# Designing a minibinder against a YqaJ viral recombinase domain-containing protein

The target was a YqaJ viral recombinase domain-containing protein.

Target sequence: MSGRRPEKSKASQPPGLSGTDAAVALGLSPFKSPVRLWMEMTGRREMLPAGGVPSSHQASGDYWAHVLETVLSAHYRLRAGCKLRPARQTTHPKHSWMLGGGAQSVCGSTDLQLLLCIAAGLPEAAHWSGEMPLYVRARALHELVVASARTLDVMVLVGGRDLQVHRVHSTAEAAEELLAQEHAFWQCVQSQRPPPVDLAIDPRLLLTLPIERLDRAYAALDPTH

Starting binder sequence: MTEEERREKAIRKGEELLEALKEYFEDLREDDDDGNDDEYEEILKDFKGLLKFYPDIFLGFDD

Predicted structure:
Amino acid sequence: MSGRRPEKSKASQPPGLSGTDAAVALGLSPFKSPVRLWMEMTGRREMLPAGGVPSSHQASGDYWAHVLETVLSAHYRLRAGCKLRPARQTTHPKHSWMLGGGAQSVCGSTDLQLLLCIAAGLPEAAHWSGEMPLYVRARALHELVVASARTLDVMVLVGGRDLQVHRVHSTAEAAEELLAQEHAFWQCVQSQRPPPVDLAIDPRLLLTLPIERLDRAYAALDPTH
Amino acid sequence: MTEEERREKAIRKGEELLEALKEYFEDLREDDDDGNDDEYEEILKDFKGLLKFYPDIFLGFDD
Repeated sequence: MSGRRPEKSKASQPPGLSGTDAAVALGLSPFKSPVRLWMEMTGRREMLPAGGVPSSHQASGDYWAHVLETVLSAHYRLRAGCKLRPARQTTHPKHSWMLGGGAQSVCGSTDLQLLLCIAAGLPEAAHWSGEMPLYVRARALHELVVASARTLDVMVLVGGRDLQVHRVHSTAEAAEELLAQEHAFWQCVQSQRPPPVDLAIDPRLLLTLPIERLDRAYAALDPTH
Repeated sequence: MTEEERREKAIRKGEELLEALKEYFEDLREDDDDGNDDEYEEILKDFKGLLKFYPDIFLGFDD
């Protein structure tokens, strides 16, 4: 069935980089290379190496991750005593190619807090054995930059067993470097030129982001206490 | 903890999460129009499937 018809996703340029695209574009994703993302975004899927297309098992896993991530949102809402807005596609006010909406806004005294829920399956569990993985830090910082938000909570269920909550704060230096590197990748997409093999953010700025592990009681909406 | 006690705990956590999920969707309906009701019902159906066949995953939500 698949592969016998002309490709339905012919040469349609996507409108920009999501938070997961940002981690890929920066060379930080273990799941996809910058060149692969560039090929997808410029309509060059037929040039991809054999076996680059995910199997139906991976597509099913993505749906079940989505179900679990929805449950994580419900759990965060209950535990934090907050309201969450539906996720909505947004763009950076100055850079229309920089796409937000991968994180939810947490309603309260300020709209400056976001929530990002991640179901990290067994294959990804090792990535969480220490500190927050670089590709998640990049994703979180991307969402913070697009929304001009102050903090983002990552709620992650690791391997279906370990629930963690991490509060991420932006820094001006990391945000500026992230934006510059994403912009450089986007220019490669716009110009139809493949990204350089050395296009990658210096990981030290992401490794030094202020991140705190939260207890079971998270006061997501009380900035005065 | 016995296997039976662990399974009973997992089911209890799953039932609590099911109610939390229903309440979350009610909040989303207030802030979102009716365009997503089919998605919410499909997720509830699949969550009930997880609860029936794979309840142990809900032990990860232990407080």

All structures here were modeled rather than measured, so every effect on binding should be read as a prediction.

Candidate 1. Note on Tyr24Leu with Phe61Asn: predicted binding went down sharply. In the starting design, the binder's Tyr24, on its first helix, had rested against target Thr70, Ser73, Ala74, Arg77 and Leu84 and hydrogen-bonded to Gln104. Binder Phe61, on the third helix, had covered target Val71, Leu72, His75 and Leu157. Leucine is smaller than tyrosine and has no hydroxyl, while asparagine brings a polar amide to a mostly greasy patch. The variant could not be placed reliably on the target, and either mutation might have been responsible. The starting sequence remained the working design.

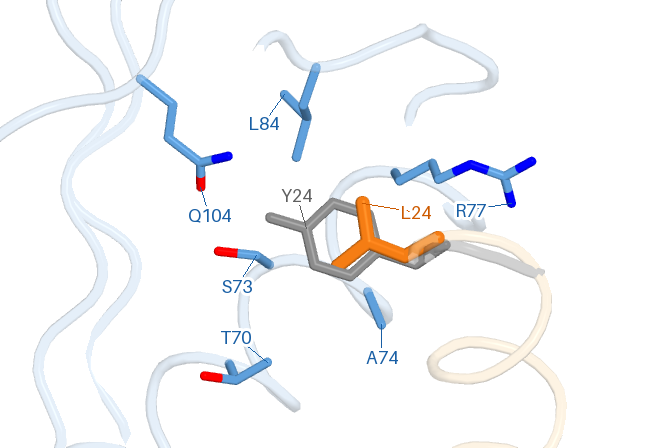
Tyr24Leu, with the variant laid onto the earlier pose, showing the old side chain in gray, the new one in orange and target Thr70, Ser73, Ala74, Arg77, Leu84 and Gln104 in blue. The close-ups each come from a single predicted structure, whose polar contacts are dashed; the description keeps to bonds found in a majority of the models.

Candidate 2. Were the binder to take on Phe61His and Asp63Glu, the predicted result would be a large loss of binding. The pose shifted, and His61 left the patch that phenylalanine had covered, only grazing target Arg161 and Asp162. At the binder's tail, Asp63 had brushed target Arg79, whereas Glu63 found no lasting partner. Since the tail had contributed so little contact, the likelier explanation was that a polar ring suited the hydrophobic site poorly. Neither mutation was kept.

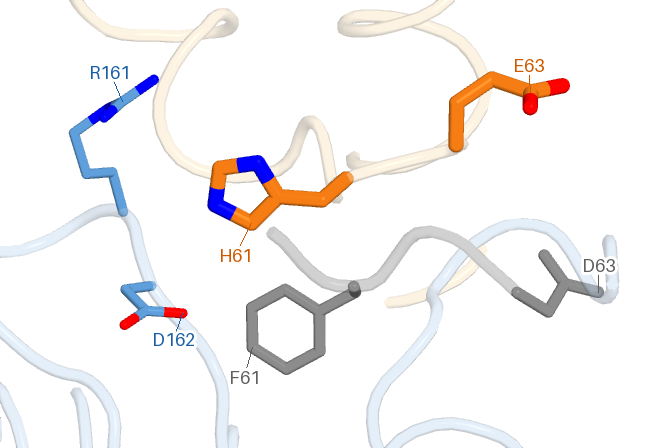
Phe61His and Asp63Glu near target Arg161 and Asp162, with the old binder laid onto the new pose.

Candidate 3. For Tyr24Phe with Asp62Glu, predicted affinity declined from that of the working design. The binder's Phe24 still lay against target Ser73, Ala74, Arg77 and Leu84, but lost the contact with Thr70 and the hydrogen bond to Gln104. On the third helix, binder position 62 went from having no regular partner to skimming target His75. Phenylalanine is tyrosine without its hydroxyl, so that group may have mattered, although a cost from Glu62 could not be excluded. The working design was unchanged.

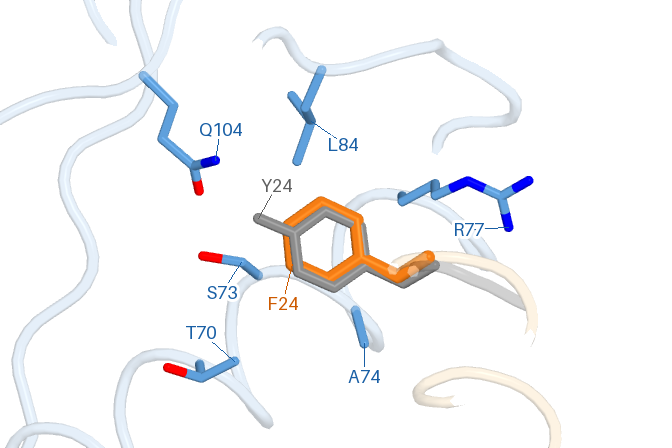
Tyr24Phe among target Thr70, Ser73, Ala74, Arg77, Leu84 and Gln104.

Candidate 4. With Leu21Gln and Leu50Asp, the binder was expected to bind far less tightly. Its Leu21, on the first helix, had sat against Thr70, Val71 and Ala74 of a target helix, and its Leu50, on the second, had leaned on target Trp64. No dependable pose emerged for the variant. Polar and charged groups are costly to remove from water unless they find bonding partners, so both replacements plausibly fitted these surfaces badly. Both leucines stayed.

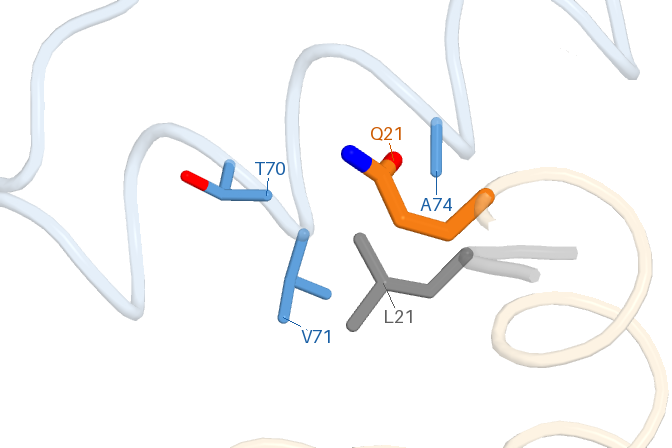
Leu21Gln beside target Thr70, Val71 and Ala74.

Candidate 5. The computed verdict on Tyr24Phe with Asp31Leu was that binding worsened greatly. The binder's Asp31, late in the first helix, had touched target Pro86 and formed a backbone-mediated hydrogen bond with Arg88. The variant's placement was too uncertain to assign new contacts. Tyr24Phe had done less badly alongside Asp62Glu, which suggested that Leu31 added a penalty, perhaps because a hydrophobic side chain was ill suited to this arginine-rich target loop. The pair was discarded.

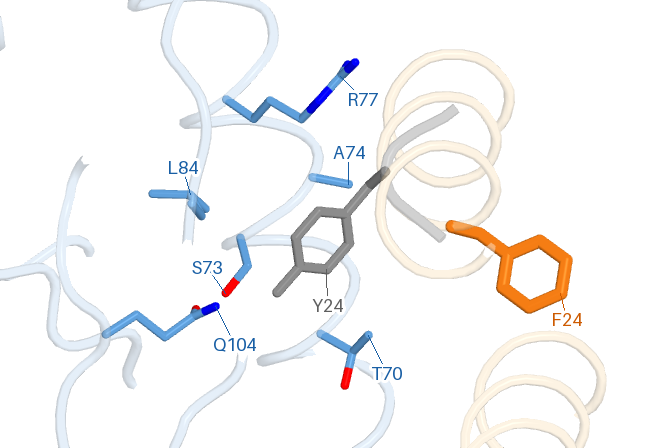
Tyr24Phe, with the variant laid onto the earlier pose, beside target Thr70, Ser73, Ala74, Arg77, Leu84 and Gln104.

Candidate 6. The variant carrying Leu21Phe and Leu50Glu was predicted to be a severely impaired binder. Again the model gave no trustworthy arrangement of the complex. Phenylalanine kept binder position 21 hydrophobic but may have been too bulky against target Thr70, Val71 and Ala74, while Glu50 replaced the greasy partner of target Trp64 with a charge. Since candidate 4 had also put an acid at position 50, that alone could have explained both results, leaving the tolerance of position 21 unsettled. Neither mutation was adopted.

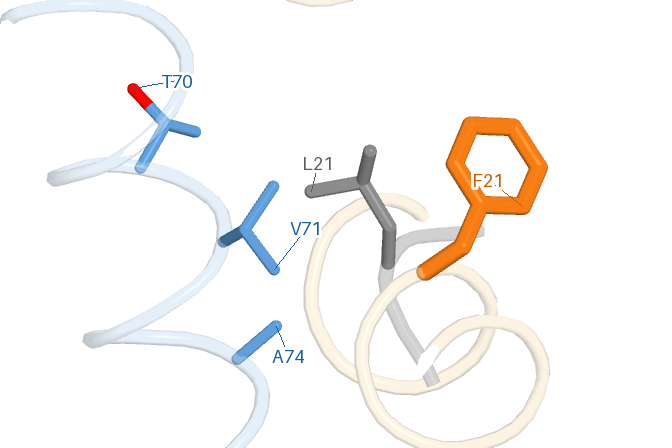
Leu21Phe, with the variant laid onto the earlier pose, near target Thr70, Val71 and Ala74.

Candidate 7. Note on Glu23Leu with Asp63Ala: predicted binding stayed about where it was. The binder's Glu23, on the first helix, had formed a salt bridge with target Arg77, which Leu23 merely brushed, and binder Tyr24 also lost touch with that arginine. Ala63 made only glancing contact with target Arg79 and Tyr218. Meanwhile, binder Asp27 settled against Arg77 and hydrogen-bonded to the backbone of target Leu84, and binder Asp31 reached target Arg85. The Glu23 salt bridge thus appeared dispensable, possibly because neighboring residues compensated. The working design was retained.

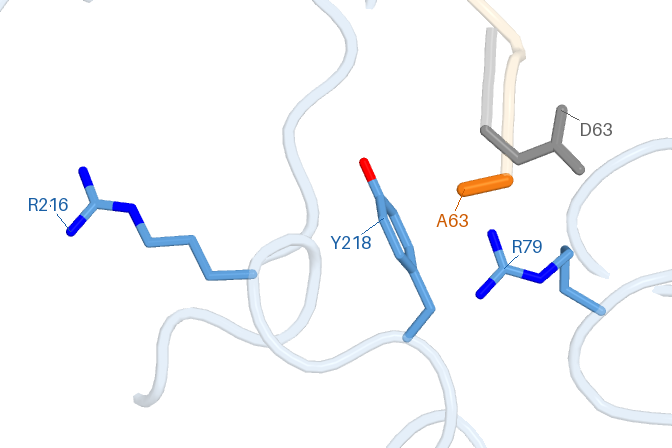
Asp63Ala near target Arg79, Arg216 and Tyr218.

Candidate 8. Were the binder to carry Leu17Ile and Ala20Leu, both on its first helix, the model would predict essentially no change in binding. Leu17 had touched target Val71 and His75, but Ile17 kept only Val71. The larger Leu20 added target Ala74 to the existing Leu78 contact. Elsewhere, binder Asp31 gained a salt bridge with target Lys83, while binder Ile43 met target His66 and binder Asp46 traded target Trp64 for Val67. Binder Leu21 lost target Ala74, and the salt bridge from binder Glu23 to target Arg77 disappeared. These aliphatic swaps seemed to redistribute contacts without net benefit, and they were not carried forward.

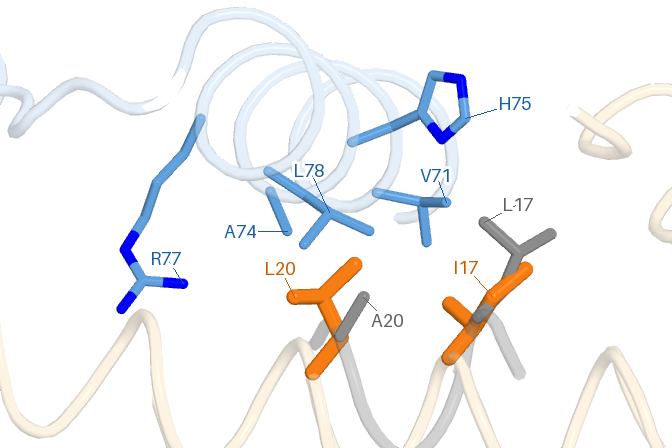
Ala20Leu and Leu17Ile beside target Val71, Ala74, His75, Arg77 and Leu78.

Candidate 9. For Leu17Phe with Asp32Glu, computed affinity fell far below that of the working design. The binder's Phe17 reached target Val71 and His75 just as leucine had, but binder Phe61 lost its own contact with Val71. Late in the first helix, Asp32 had lightly touched target Pro86 and Arg88, and Glu32 made no consistent contact. The new ring may have crowded Phe61 off their shared site, though such modest contact changes did not fully explain so large a drop. The candidate was set aside.

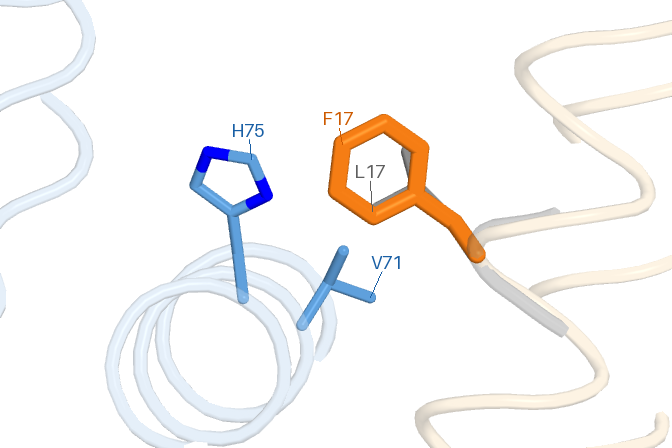
Leu17Phe against target Val71 and His75.

Candidate 10. With Leu17Ser and Ile57Tyr, the binder was expected to hold the target much less tightly. Its Ser17 touched and hydrogen-bonded to target His75 but no longer reached Val71. On the third helix, Ile57 had rested on target Leu68, whereas Tyr57 only skimmed target Leu157 and Gly160. The pose moved, separating binder Asp31 from target Pro86 and binder Ile43 from target Thr70. A new hydrogen bond apparently could not make up for the lost hydrophobic fit, and the working design stood.

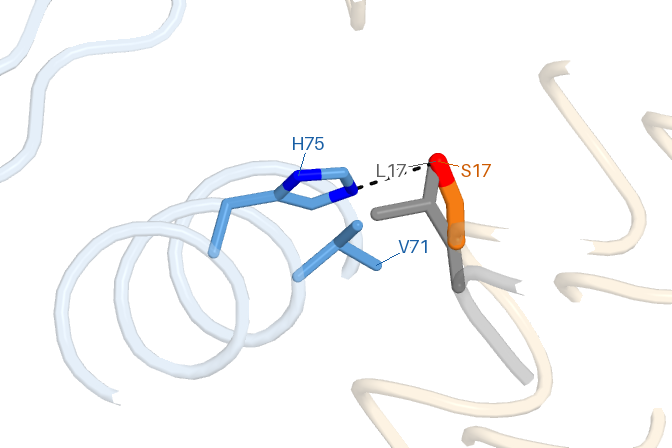
Leu17Ser next to target Val71 and His75.

Candidate 11. The modeled verdict on Asp46Phe with Asp62Asn was that binding worsened. The binder's Asp46, on the second helix, had lain against target Tyr63 and Trp64 and hydrogen-bonded to Tyr63. Phe46 kept both neighbors and added target Val67, but gave up the hydrogen bond. Binder Asn62 made only faint contact with target Leu163. Extra hydrophobic contact therefore did not guarantee a better prediction; the ring's bulk or the missing bond may have offset it, or Asn62 may have carried a cost. Both mutations were dropped.

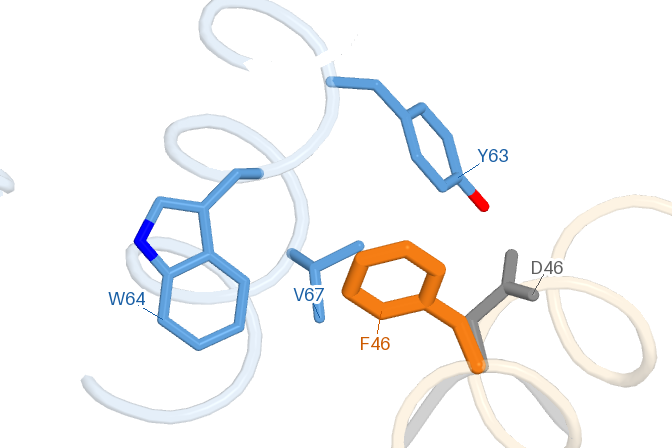
Asp46Phe against target Tyr63, Trp64 and Val67.

Candidate 12. The variant carrying Asp31Glu and Asp46Gly was predicted to be an improved binder. Its Glu31 stayed against target Pro86, although the hydrogen bond with Arg88 was lost. Gly46 gave up the side-chain contacts with target Tyr63 and Trp64 but made a backbone hydrogen bond with Tyr63, as binder Glu42 now did too. Binder Ile43 also reached target His66, and binder Ile57 reached target Gly160. Removing the side chain at position 46 may have let the second helix settle closer, which would fit the poorer result with phenylalanine, but neither mutation was tested alone. This candidate became the working design.

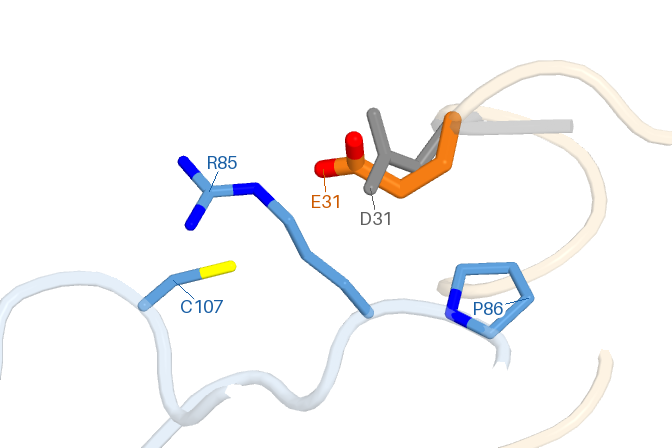
Asp31Glu near target Arg85, Pro86 and Cys107.

Candidate 13. Note on Phe61Met with Asp62Glu: predicted binding went down relative to the new working design. The binder's Met61 kept target Val71 and Leu72 and formed a backbone hydrogen bond with His75, but no longer lay against His75 or Leu157. Binder Glu62, where aspartate had lacked a partner, came close to the similarly charged target Asp222. Binder Ala20 gained contact with target Leu78. A flexible methionine may have filled the site less well than a flat ring, and charge repulsion may have added to the loss. Neither mutation was kept.

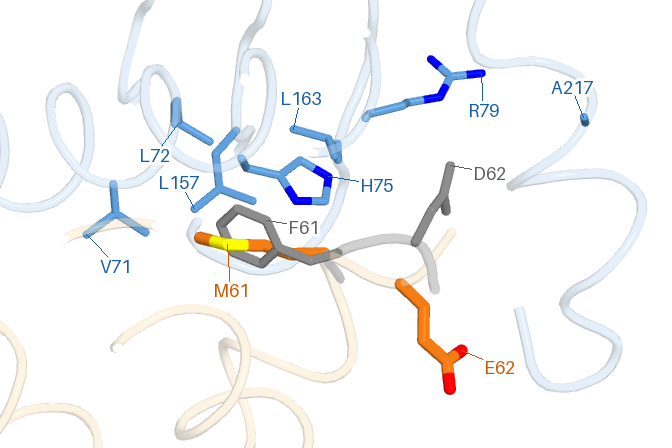
Phe61Met and Asp62Glu among target Val71, Leu72, His75, Arg79, Leu157, Leu163 and Ala217.

Candidate 14. Were the binder to take on Glu42Lys and Asp62Gly, predicted binding would remain about the same. On its second helix, Lys42 touched target Tyr63 and kept the backbone hydrogen bond, just as glutamate had. Binder position 62 had no persistent partner before or after. Backbone atoms are the same in glutamate and lysine, which probably explained why reversing the charge was tolerated. The working design did not change.

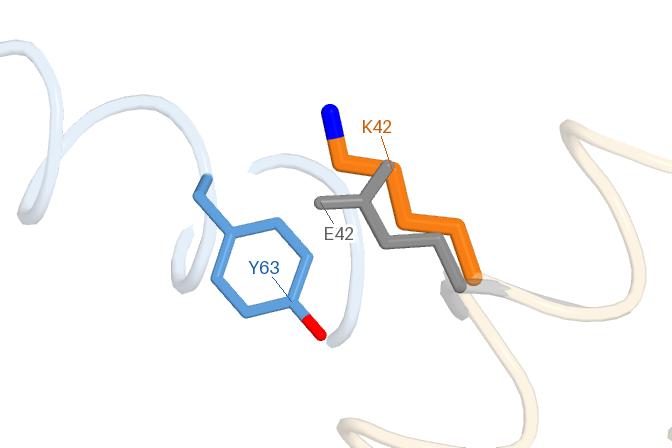
Glu42Lys beside target Tyr63.

Candidate 15. For Asp33Gly with Gly60Ala, predicted affinity improved over the working design. In the loop after the binder's first helix, Asp33 had grazed target Pro86, and Gly33 made no regular contact, but neighboring Asp32 now rested on that proline. On the third helix, Gly60 had only brushed target Arg161 and Leu163, whereas Ala60 sat against Arg161, and binder Phe61 extended its contacts to Leu163. Alanine adds a methyl group and favors helices more than glycine does, while Gly33 may have let the loop relax. Their separate contributions remained unknown, and both were carried forward.

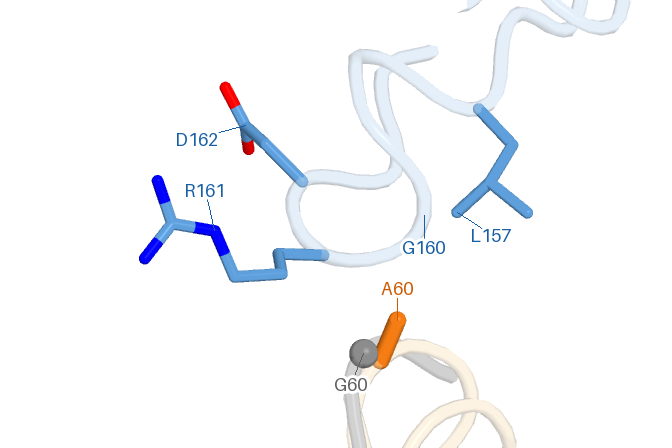
Gly60Ala near target Leu157, Gly160, Arg161 and Asp162.

Candidate 15 was the best design overall. It differed from the start by Asp31Glu, Asp33Gly, Asp46Gly and Gly60Ala, and was predicted to bind better, with a confidently modeled interface.

Final binder sequence: MTEEERREKAIRKGEELLEALKEYFEDLREEDGDGNDDEYEEILKGFKGLLKFYPDIFLAFDD

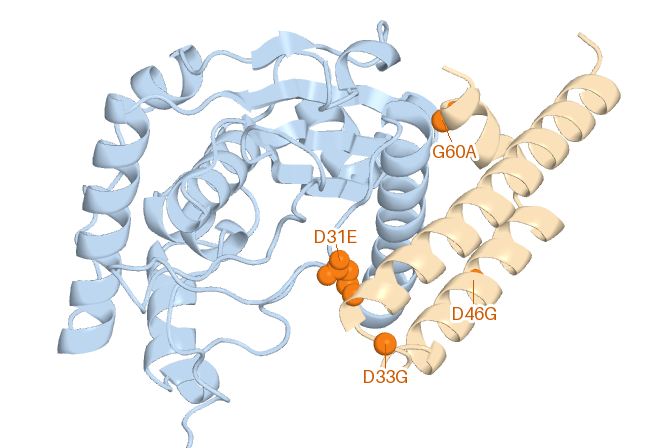
The whole final complex, with the target in pale blue, the binder in pale orange and the side chains that differ from the start as orange spheres.

Taken together, the predictions favored a hydrophobic face against the target helix running from Tyr63 to Arg79. That face included binder Leu17, Leu21, Phe25, Ile43, Phe47, Leu50 and Ile57, along with two prominent aromatic residues: Tyr24, which also hydrogen-bonded to target Gln104, and Phe61, which covered target Val71, Leu72, His75, Leu157 and Leu163. Every candidate that replaced either of those two was predicted to bind less well.

Beside that face, the models favored small binder residues, with glycine at 46 by target Tyr63, alanine at 60 by target Arg161 and glycine in the loop at 33. They also placed acids along the target's basic edge, where binder Glu23 and Asp27 paired with Arg77, Glu30 with Lys83, Glu31 with Arg85 and Asp32 with Arg88. Binder positions 23 and 42 appeared tolerant of change.

The predictions argued against polar or charged replacements in the hydrophobic face, especially acids at binder position 50, and against bulky rings at 17, 21, 46 or 57, leucine at 31 and glutamate at 62. Because all mutations were tested in pairs, these preferences remained inferences about the individual positions.